Designing a minibinder against bacterial ribonuclease P protein

The surface this binder covers is a stretch of beta strands flanked by helices and loops, with hydrophobic side chains in the middle and many arginines around the rim. It belongs to the protein component of bacterial ribonuclease P, the enzyme that trims precursor tRNA.

Here is the target: MSARQLVPLRGHAATEELVRRGKRWRDPSGRVQVIALPRAESPLLCYIVIVSRAICPRAVGRNRIRRLLRESLRKIANDHPELVAPYSAIALRWLAAAPVRECKRLRLGDVLPAVRAALQKPLSPQ

And here is the starting binder, a helical protein of 66 residues: QPPYSEEADMILYAFAGTLAEEYEETGKVDVALINKVSEAERARMREIFPEFMAAYEEKKAAQEQQ

Structure prediction before any mutation:
């Protein structure tokens, strides 16, 4: 199975459609929510990463979490393409609130396992 | 920001975050995409991404003078 090209979803209307119409579930630990649309004919996988002010009050912390979510999805799409094959678009929303100091210290090893676990067990309600 | 919902705010964080990151990586601001949202949404984006939105307003003003 060929690795899919991962591109950011950039339009407001397209973002709205994904968020409102996508199927939603969380990883078993409840740290990340996946919102996904079923696969279309396009070879692209479109993505969004979402971190609100409620998760981290400072932009530097939110930006780090967004980067880690994106890197996690990219690594999974490259190493385990079967886990993303069913979808045309994926949003990853981080749910684990933390103080700024802790958000700034997060590493890929803190985020990637949650994203992988969510994609290994889709539609598992919490 | 009425009417306001958690879902509408999530959409805005997603939309604006993608564009702000593109700006941080490339220096580009997609003025046309940002113009398509409401002024209330742009006001919220200024609260969330102030440096990015300042760049948007500077580029928009420059385009309007051509």
């Amino acid at each position: 199975m060929s690795a899919r090209q991962l591109v950011p979803l950039r339009g407001h209307a397209a973002t709205e459609e994904l968020v409102r119409r996508g199927k939603r579930w969380r990883d078993p630990s409840g740290r990340v929510q996946v919102i996904a649309l079923p696969r279309a004919e396009s070879p692209l996988l479109c993505y969004i990463v979402i971190v609100s002010r409620a998760i981290c009050p400072r932009a530097v912390g939110r930006n780090r979490i967004r980067r880690l979510l994106r890197e996690s999805l990219r690594k999974i799409a490259n190493d385990h393409p079967e886990l993303v094959a069913p979808y045309s678009a994926i949003a990853l929303r981080w749910l684990a609130a933390a103080p700024v100091r802790e958000c700034k210290r997060l590493r890929l090893g803190d985020v990637l396992p949650a994203v992988r676990a969510a994609l290994q067990k889709p539609l598992s309600p919490q | 920001q009425p009417p306001y919902s958690e879902e509408a705010d999530m959409i805005l964080y997603a939309f604006a975050g993608t564009l702000a990151e593109e700006y941080e990586e490339t220096g580009k601001v997609d003025v046309a995409l940002i113009n398509k949202v409401s002024e209330a949404e742009r006001a919220r984006m200024r609260e969330i991404f102030p440096e990015f939105m300042a760049a948007y307003e500077e580029k928009k003003a420059a385009q309007e003078q051509q």

Every structure and outcome here is a computer model's prediction, and none comes from an experiment. Each variant is compared with the parent sequence, meaning the best design so far. Substitutions are always in the binder.

We begin with M10Y and V37K. M10, in the binder's first helix, rests on target V19, I50 and R93, while V37, in a loop, touches target H12. The variant underperforms badly in silico, and no reliable complex emerges. Tyrosine may be too bulky, or lysine unwelcome on so positive a surface.

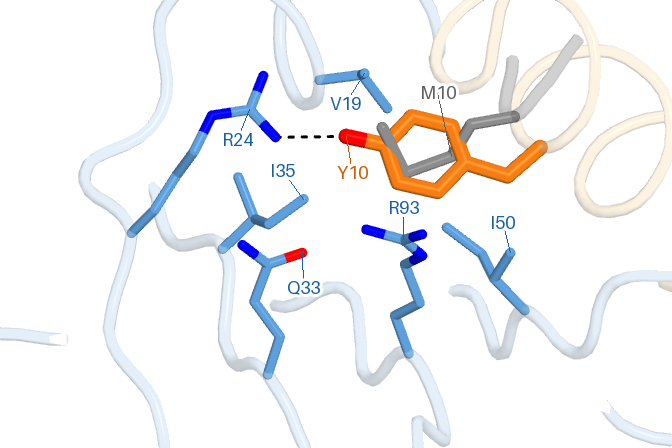
M10Y near target V19, I50 and R93, with the old side chain gray, the new one orange and target residues blue. Throughout, dashed lines are the polar contacts of just the one model drawn; only those that persist from model to model count as bonds in the text.

Next, E7R, E22Q and E25L replace three first-helix glutamates, paired respectively with target R20 and R24, R10, and R70. In silico this underperforms by a wide margin, leaving the binding mode uncertain. Removing three acids and adding an arginine probably spoils the charge match.

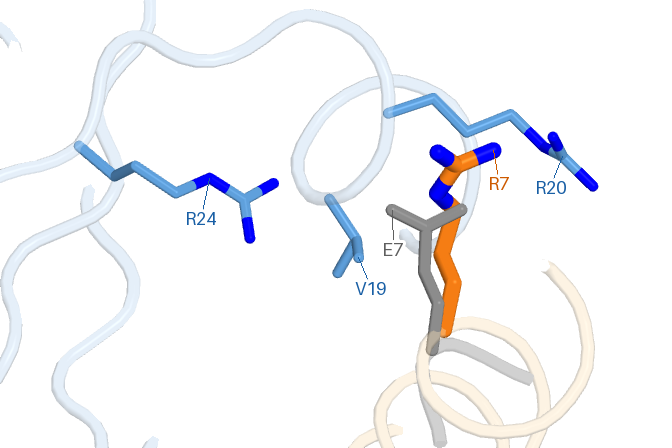
E7R with target V19, R20 and R24.

Now take I11T, Y13M and E21P. I11 lies against target H12, E16, V19 and R20; Y13 covers target V51 and S52 and hydrogen-bonds to the R53 backbone; E21 pairs with target R70. The trio underperforms heavily in silico, with no dependable placement. Lost packing could be responsible, as could a proline disrupting the helix.

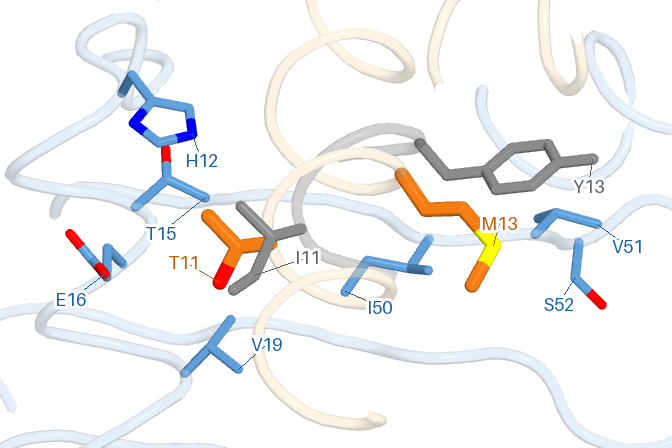
I11T and Y13M with target H12, E16, V19, V51 and S52.

A8T changes a residue with no lasting target contact, and Y13D replaces that same tyrosine beside the target's loop. This variant outperforms its parent in silico, and both substitutions are carried forward. T8 grazes target R20. D13 touches target I50, hydrogen-bonds to the V51 backbone and forms a salt bridge with R66, although binder E25 loses its bridge to target R70. The aspartate's new bonds are the likelier explanation, but it is not tested alone.

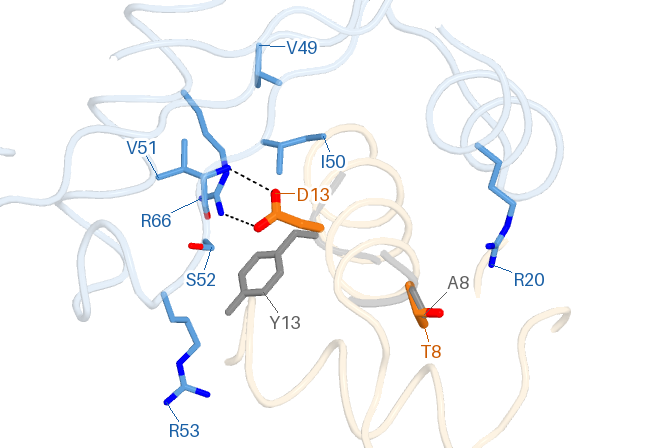
Y13D and A8T with target R20, I50, V51 and R66.

V37T and F49D alter two loop residues that lean on target H12 and R66, respectively. The pair underperforms in silico. T37 loses its contact, and D49 only brushes target A59, R62 and N63. Despite a new bridge from binder E24 to target R67, more acid apparently cannot replace the hydrophobic packing.

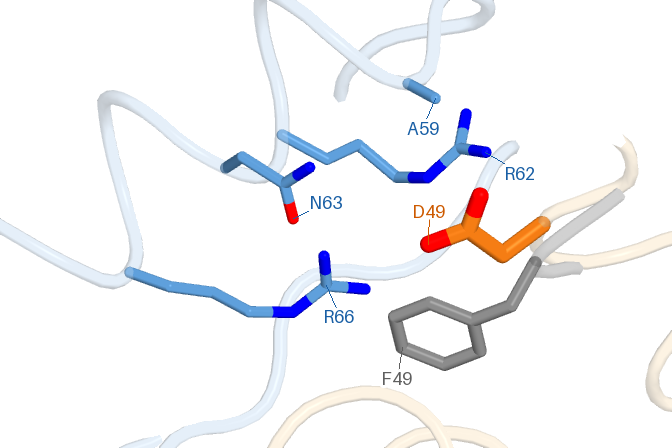
F49D with target A59, R62, N63 and R66.

Then come T18I, E21T and E22M. T18 lightly touches target P8, L9, R10 and I48, while the glutamates pair with target R70 and R10. Here the variant underperforms severely in silico and has no trustworthy docked structure. Two salt bridges are forfeited, and isoleucine may crowd position 18.

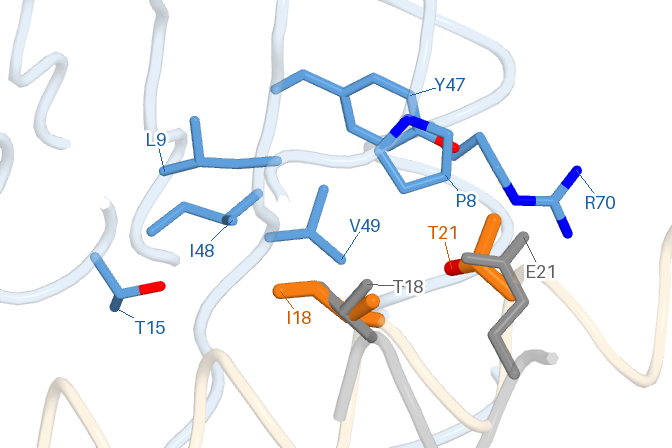
T18I and E21T with target P8, L9, I48 and R70.

E7D shortens the acid bridging target R20 and R24, I11Q replaces the isoleucine on that same target helix, and L19K changes a residue grazing target R10. Together they underperform greatly in silico, without a convincing complex. Glutamine may be too polar for the spot, and lysine could repel the arginine.

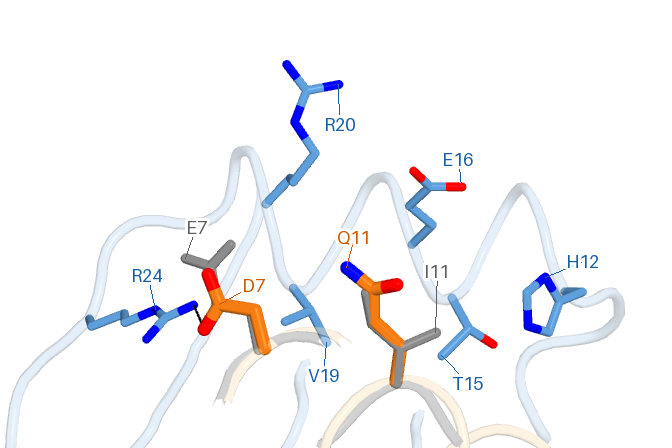
I11Q and E7D with target H12, E16, V19, R20 and R24.

Consider E7L, L12I and F49L. E7 holds its two arginines, L12 skims target H12, and F49 rests on target R66. In silico, the variant underperforms by a long way. L7 packs against target V19 and R20 but cannot form salt bridges, I12 loses contact, and L49 only grazes target N63 and R66. The new packing seems a poor trade for charge pairing.

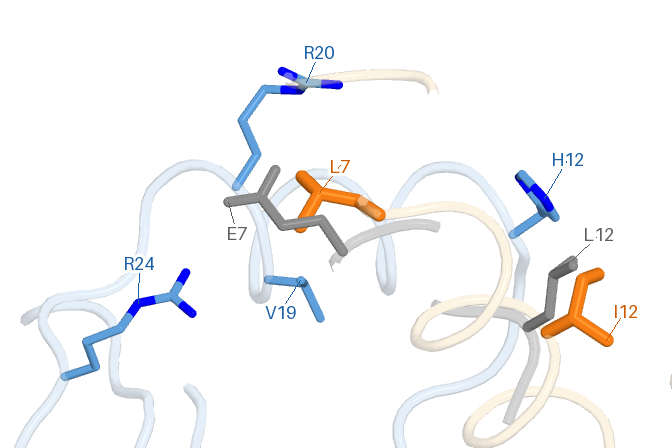
E7L and L12I with target H12, V19, R20 and R24.

E7D and L12A revisit two of those sites, alongside D13K, which replaces the aspartate bonded to target V51 and R66. This combination underperforms in silico. D7 keeps both bridges, A12 makes no contact, and K13 touches only target S52. The charge reversal at 13 is the natural suspect.

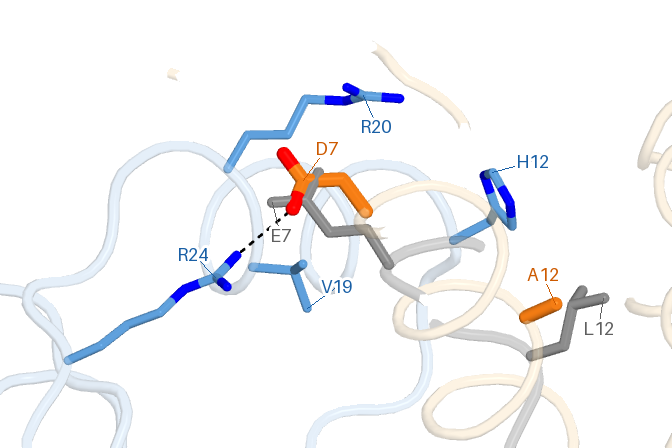
E7D and L12A with target H12, V19, R20 and R24.

E7D appears again with D13Y, restoring the original tyrosine, and F15Y, at a ring lying on target G11 and H12. The result underperforms sharply in silico. D7 keeps its bridges but leaves target V19, and Y15 keeps the old contacts. Y13 returns to the target's loop without a bridge to R66, and binder D30 loses target R10. Those missing charge pairs may contribute.

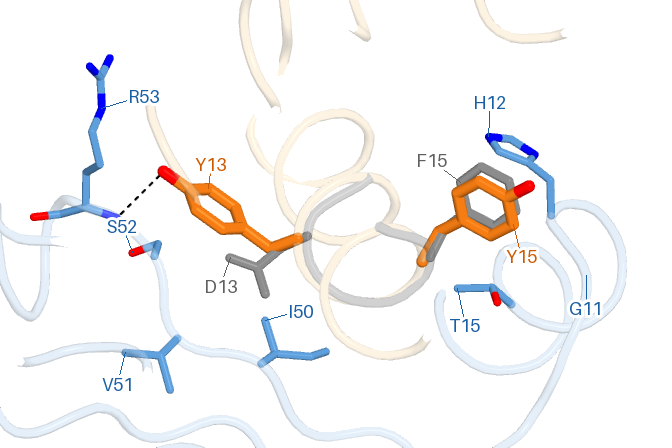
D13Y and F15Y with target G11, H12, V51, S52 and R53.

K36E and E57D change residues with no steady target contact, while R44Y replaces a third-helix arginine close to target R53. In silico the variant outperforms the parent sequence, and all three are kept. E36 and D57 remain off the interface, Y44 brushes target R53, and binder I48 now packs against that arginine. Relieved repulsion and a more negative binder are both plausible reasons.

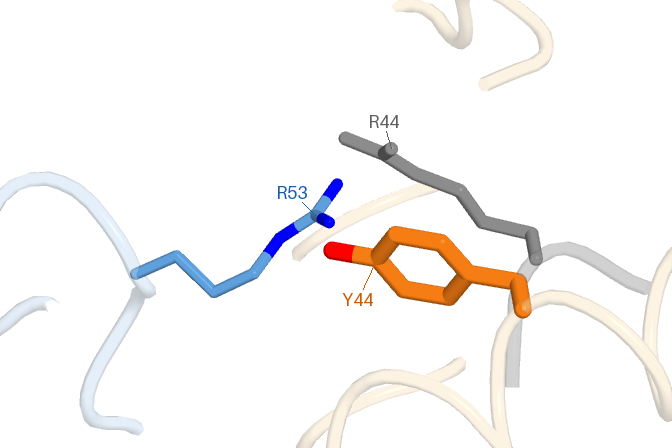
R44Y with target R53.

Next are I11L and E47K. I11 now spans target H12, T15, E16, V19 and R20, and E47 pairs with target R53. The two underperform markedly in silico. L11 loses target H12 and R20, K47 puts a positive charge beside target R53, and binder D13 loses both polar bonds. Altered shape and repulsion may each play a part.

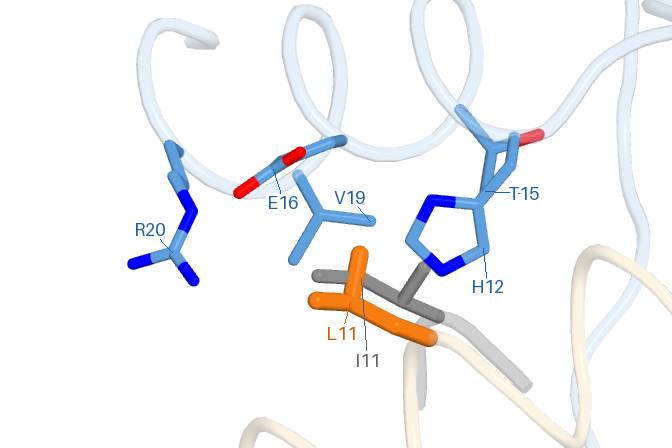
I11L with target H12, T15, E16, V19 and R20.

I11E, F15N and F49Y replace the hydrophobic residues on the target's V19 helix, its G11 and H12, and its R66, respectively. This variant underperforms drastically in silico, and its position on the target is unresolved. Two polar replacements probably strip the first helix of much of its packing surface.

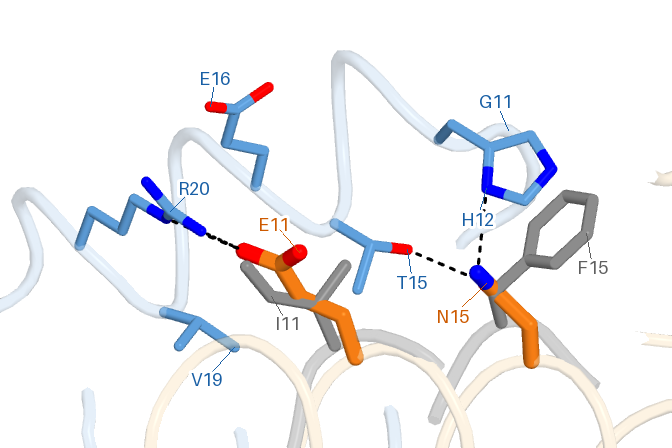
I11E and F15N with target G11, H12, E16 and V19.

E6I replaces the acid paired with target R93, and D13E lengthens the one bonded to target V51 and R66. The outcome is a variant that underperforms in silico. I6 hardly reaches target R93, and E13 touches only target S52. Charge alone seems insufficient at 13, though the lost bridge at 6 could also explain the decline.

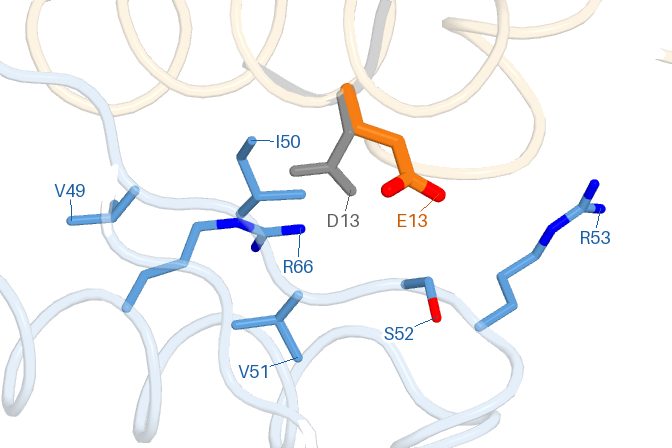
D13E with target V51, S52 and R66.

Now try F15L, L33F and E47D. F15 covers target G11 and H12, L33 meets target G11 from the second helix, and E47 bridges to target R53. The set underperforms substantially in silico. L15 shifts to target H12 and T15, binder I11 loses target H12, and F33 and D47 keep their partners. Such modest rearrangements do not readily explain so large a drop.

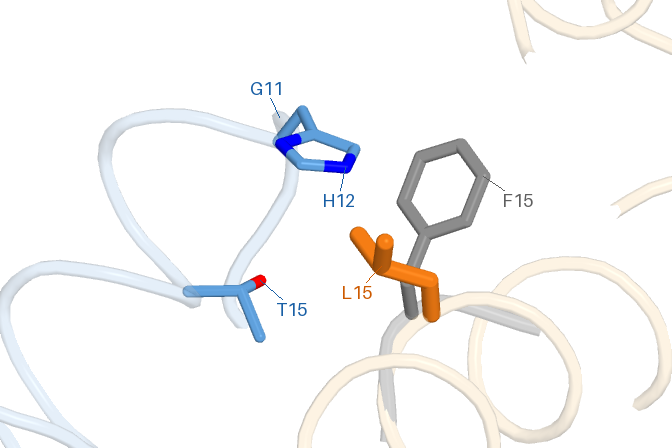
F15L with target G11, H12 and T15.

M10I and A14L alter the residues facing target I50, with M10 also touching target V19 and R93, and A14 target I48. E22Q neutralizes a partner of target R10. In silico this underperforms steeply, and no credible complex forms. Leucine may not fit where alanine sits against the strand.

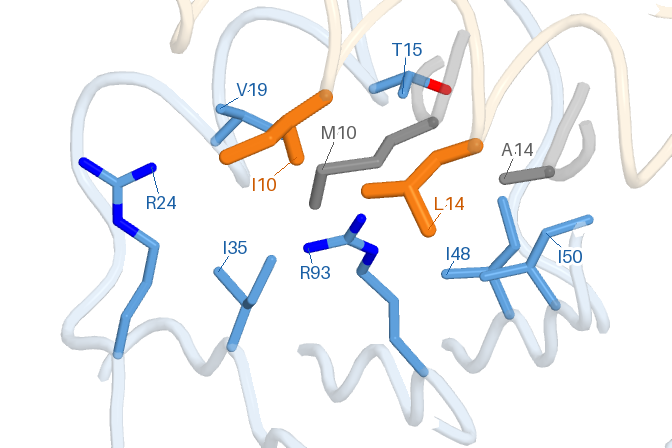
A14L and M10I with target V19, I48, I50 and R93.

M10L and A14S change those two central positions, joined by L12V at the light contact with target H12. The variant underperforms considerably in silico. L10 and S14 keep their neighbors, but V12 loses contact and binder D13 loses its bonds to target V51 and R66. Small changes in shape may displace the helix.

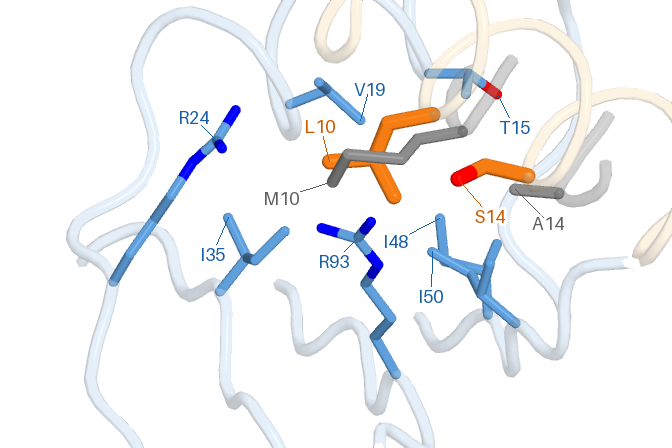
M10L and A14S with target V19, I48, I50 and R93.

I11T shrinks the isoleucine spanning five residues of the target helix, and K28E changes a loop residue without target contacts. This pair underperforms strongly in silico. T11 retains only target E16, binder E7 loses its bridge to target R20, and E28 stays clear. The lost hydrophobic coverage is the likelier cause.

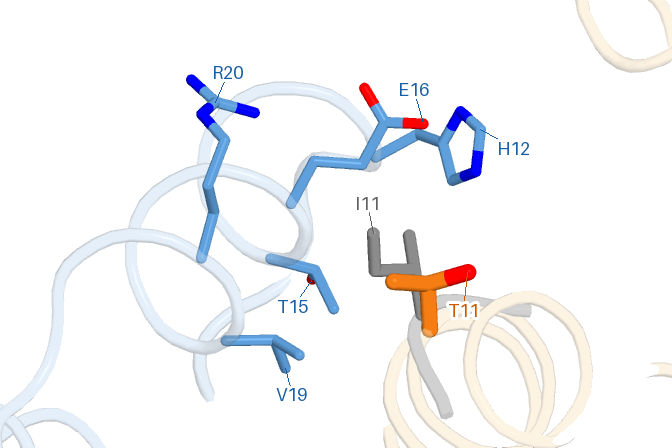
I11T with target H12, T15, E16, V19 and R20.

V37L and F49Y enlarge the loop residues on target H12 and R66. In silico, they underperform by a large margin. L37 only skims target H12, Y49 moves to target A59, and binder D13 loses target I50, V51 and R66. Phenylalanine may help hold that arginine where the aspartate can reach it.

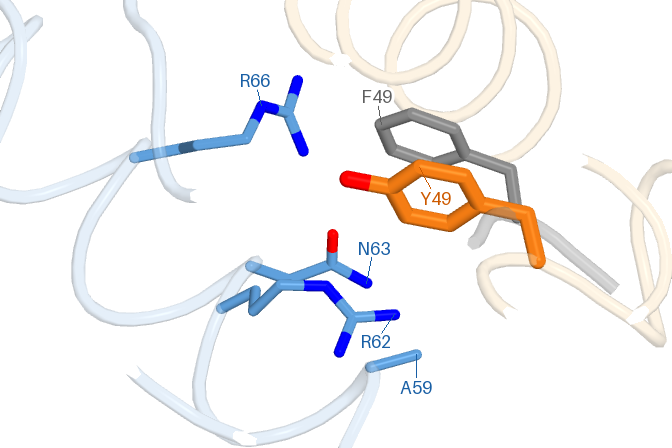
F49Y with target A59, R62, N63 and R66.

The best design overall carries A8T, Y13D, K36E, R44Y and E57D. It far outperforms the starting binder in silico, with a confidently predicted interface.

Its sequence is: QPPYSEETDMILDAFAGTLAEEYEETGKVDVALINEVSEAERAYMREIFPEFMAAYDEKKAAQEQQ

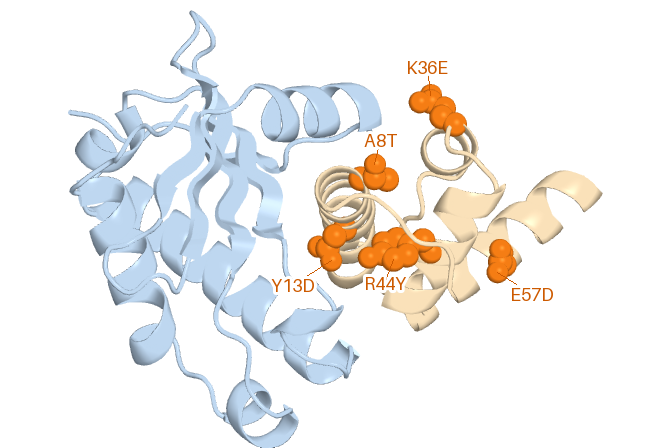
The final complex, with the target pale blue, the binder pale orange and side chains that differ from the start as orange spheres.

So what does this target want? Substitutions came in groups, so individual preferences are inferences. The predictions favor a closely fitted hydrophobic face on the binder's first helix: methionine at 10 and a small alanine at 14 over target I50, isoleucine at 11 along the target helix, and phenylalanine at 15 on target G11 and H12. In the loops, they favor valine at 37 against target H12 and phenylalanine at 49 against target R66.

Around that face, they favor acids: binder E6 for target R93, E7 for R20 and R24, E21 for R70, E22 and D30 for R10, and E47 for R53. Position 13 appears to suit a short aspartate, which reaches both the target's V51 backbone and R66. The predictions argue against positive charges near the target's arginines, against giving up these salt bridges, and against reshaping the hydrophobic contacts, even with seemingly conservative substitutions.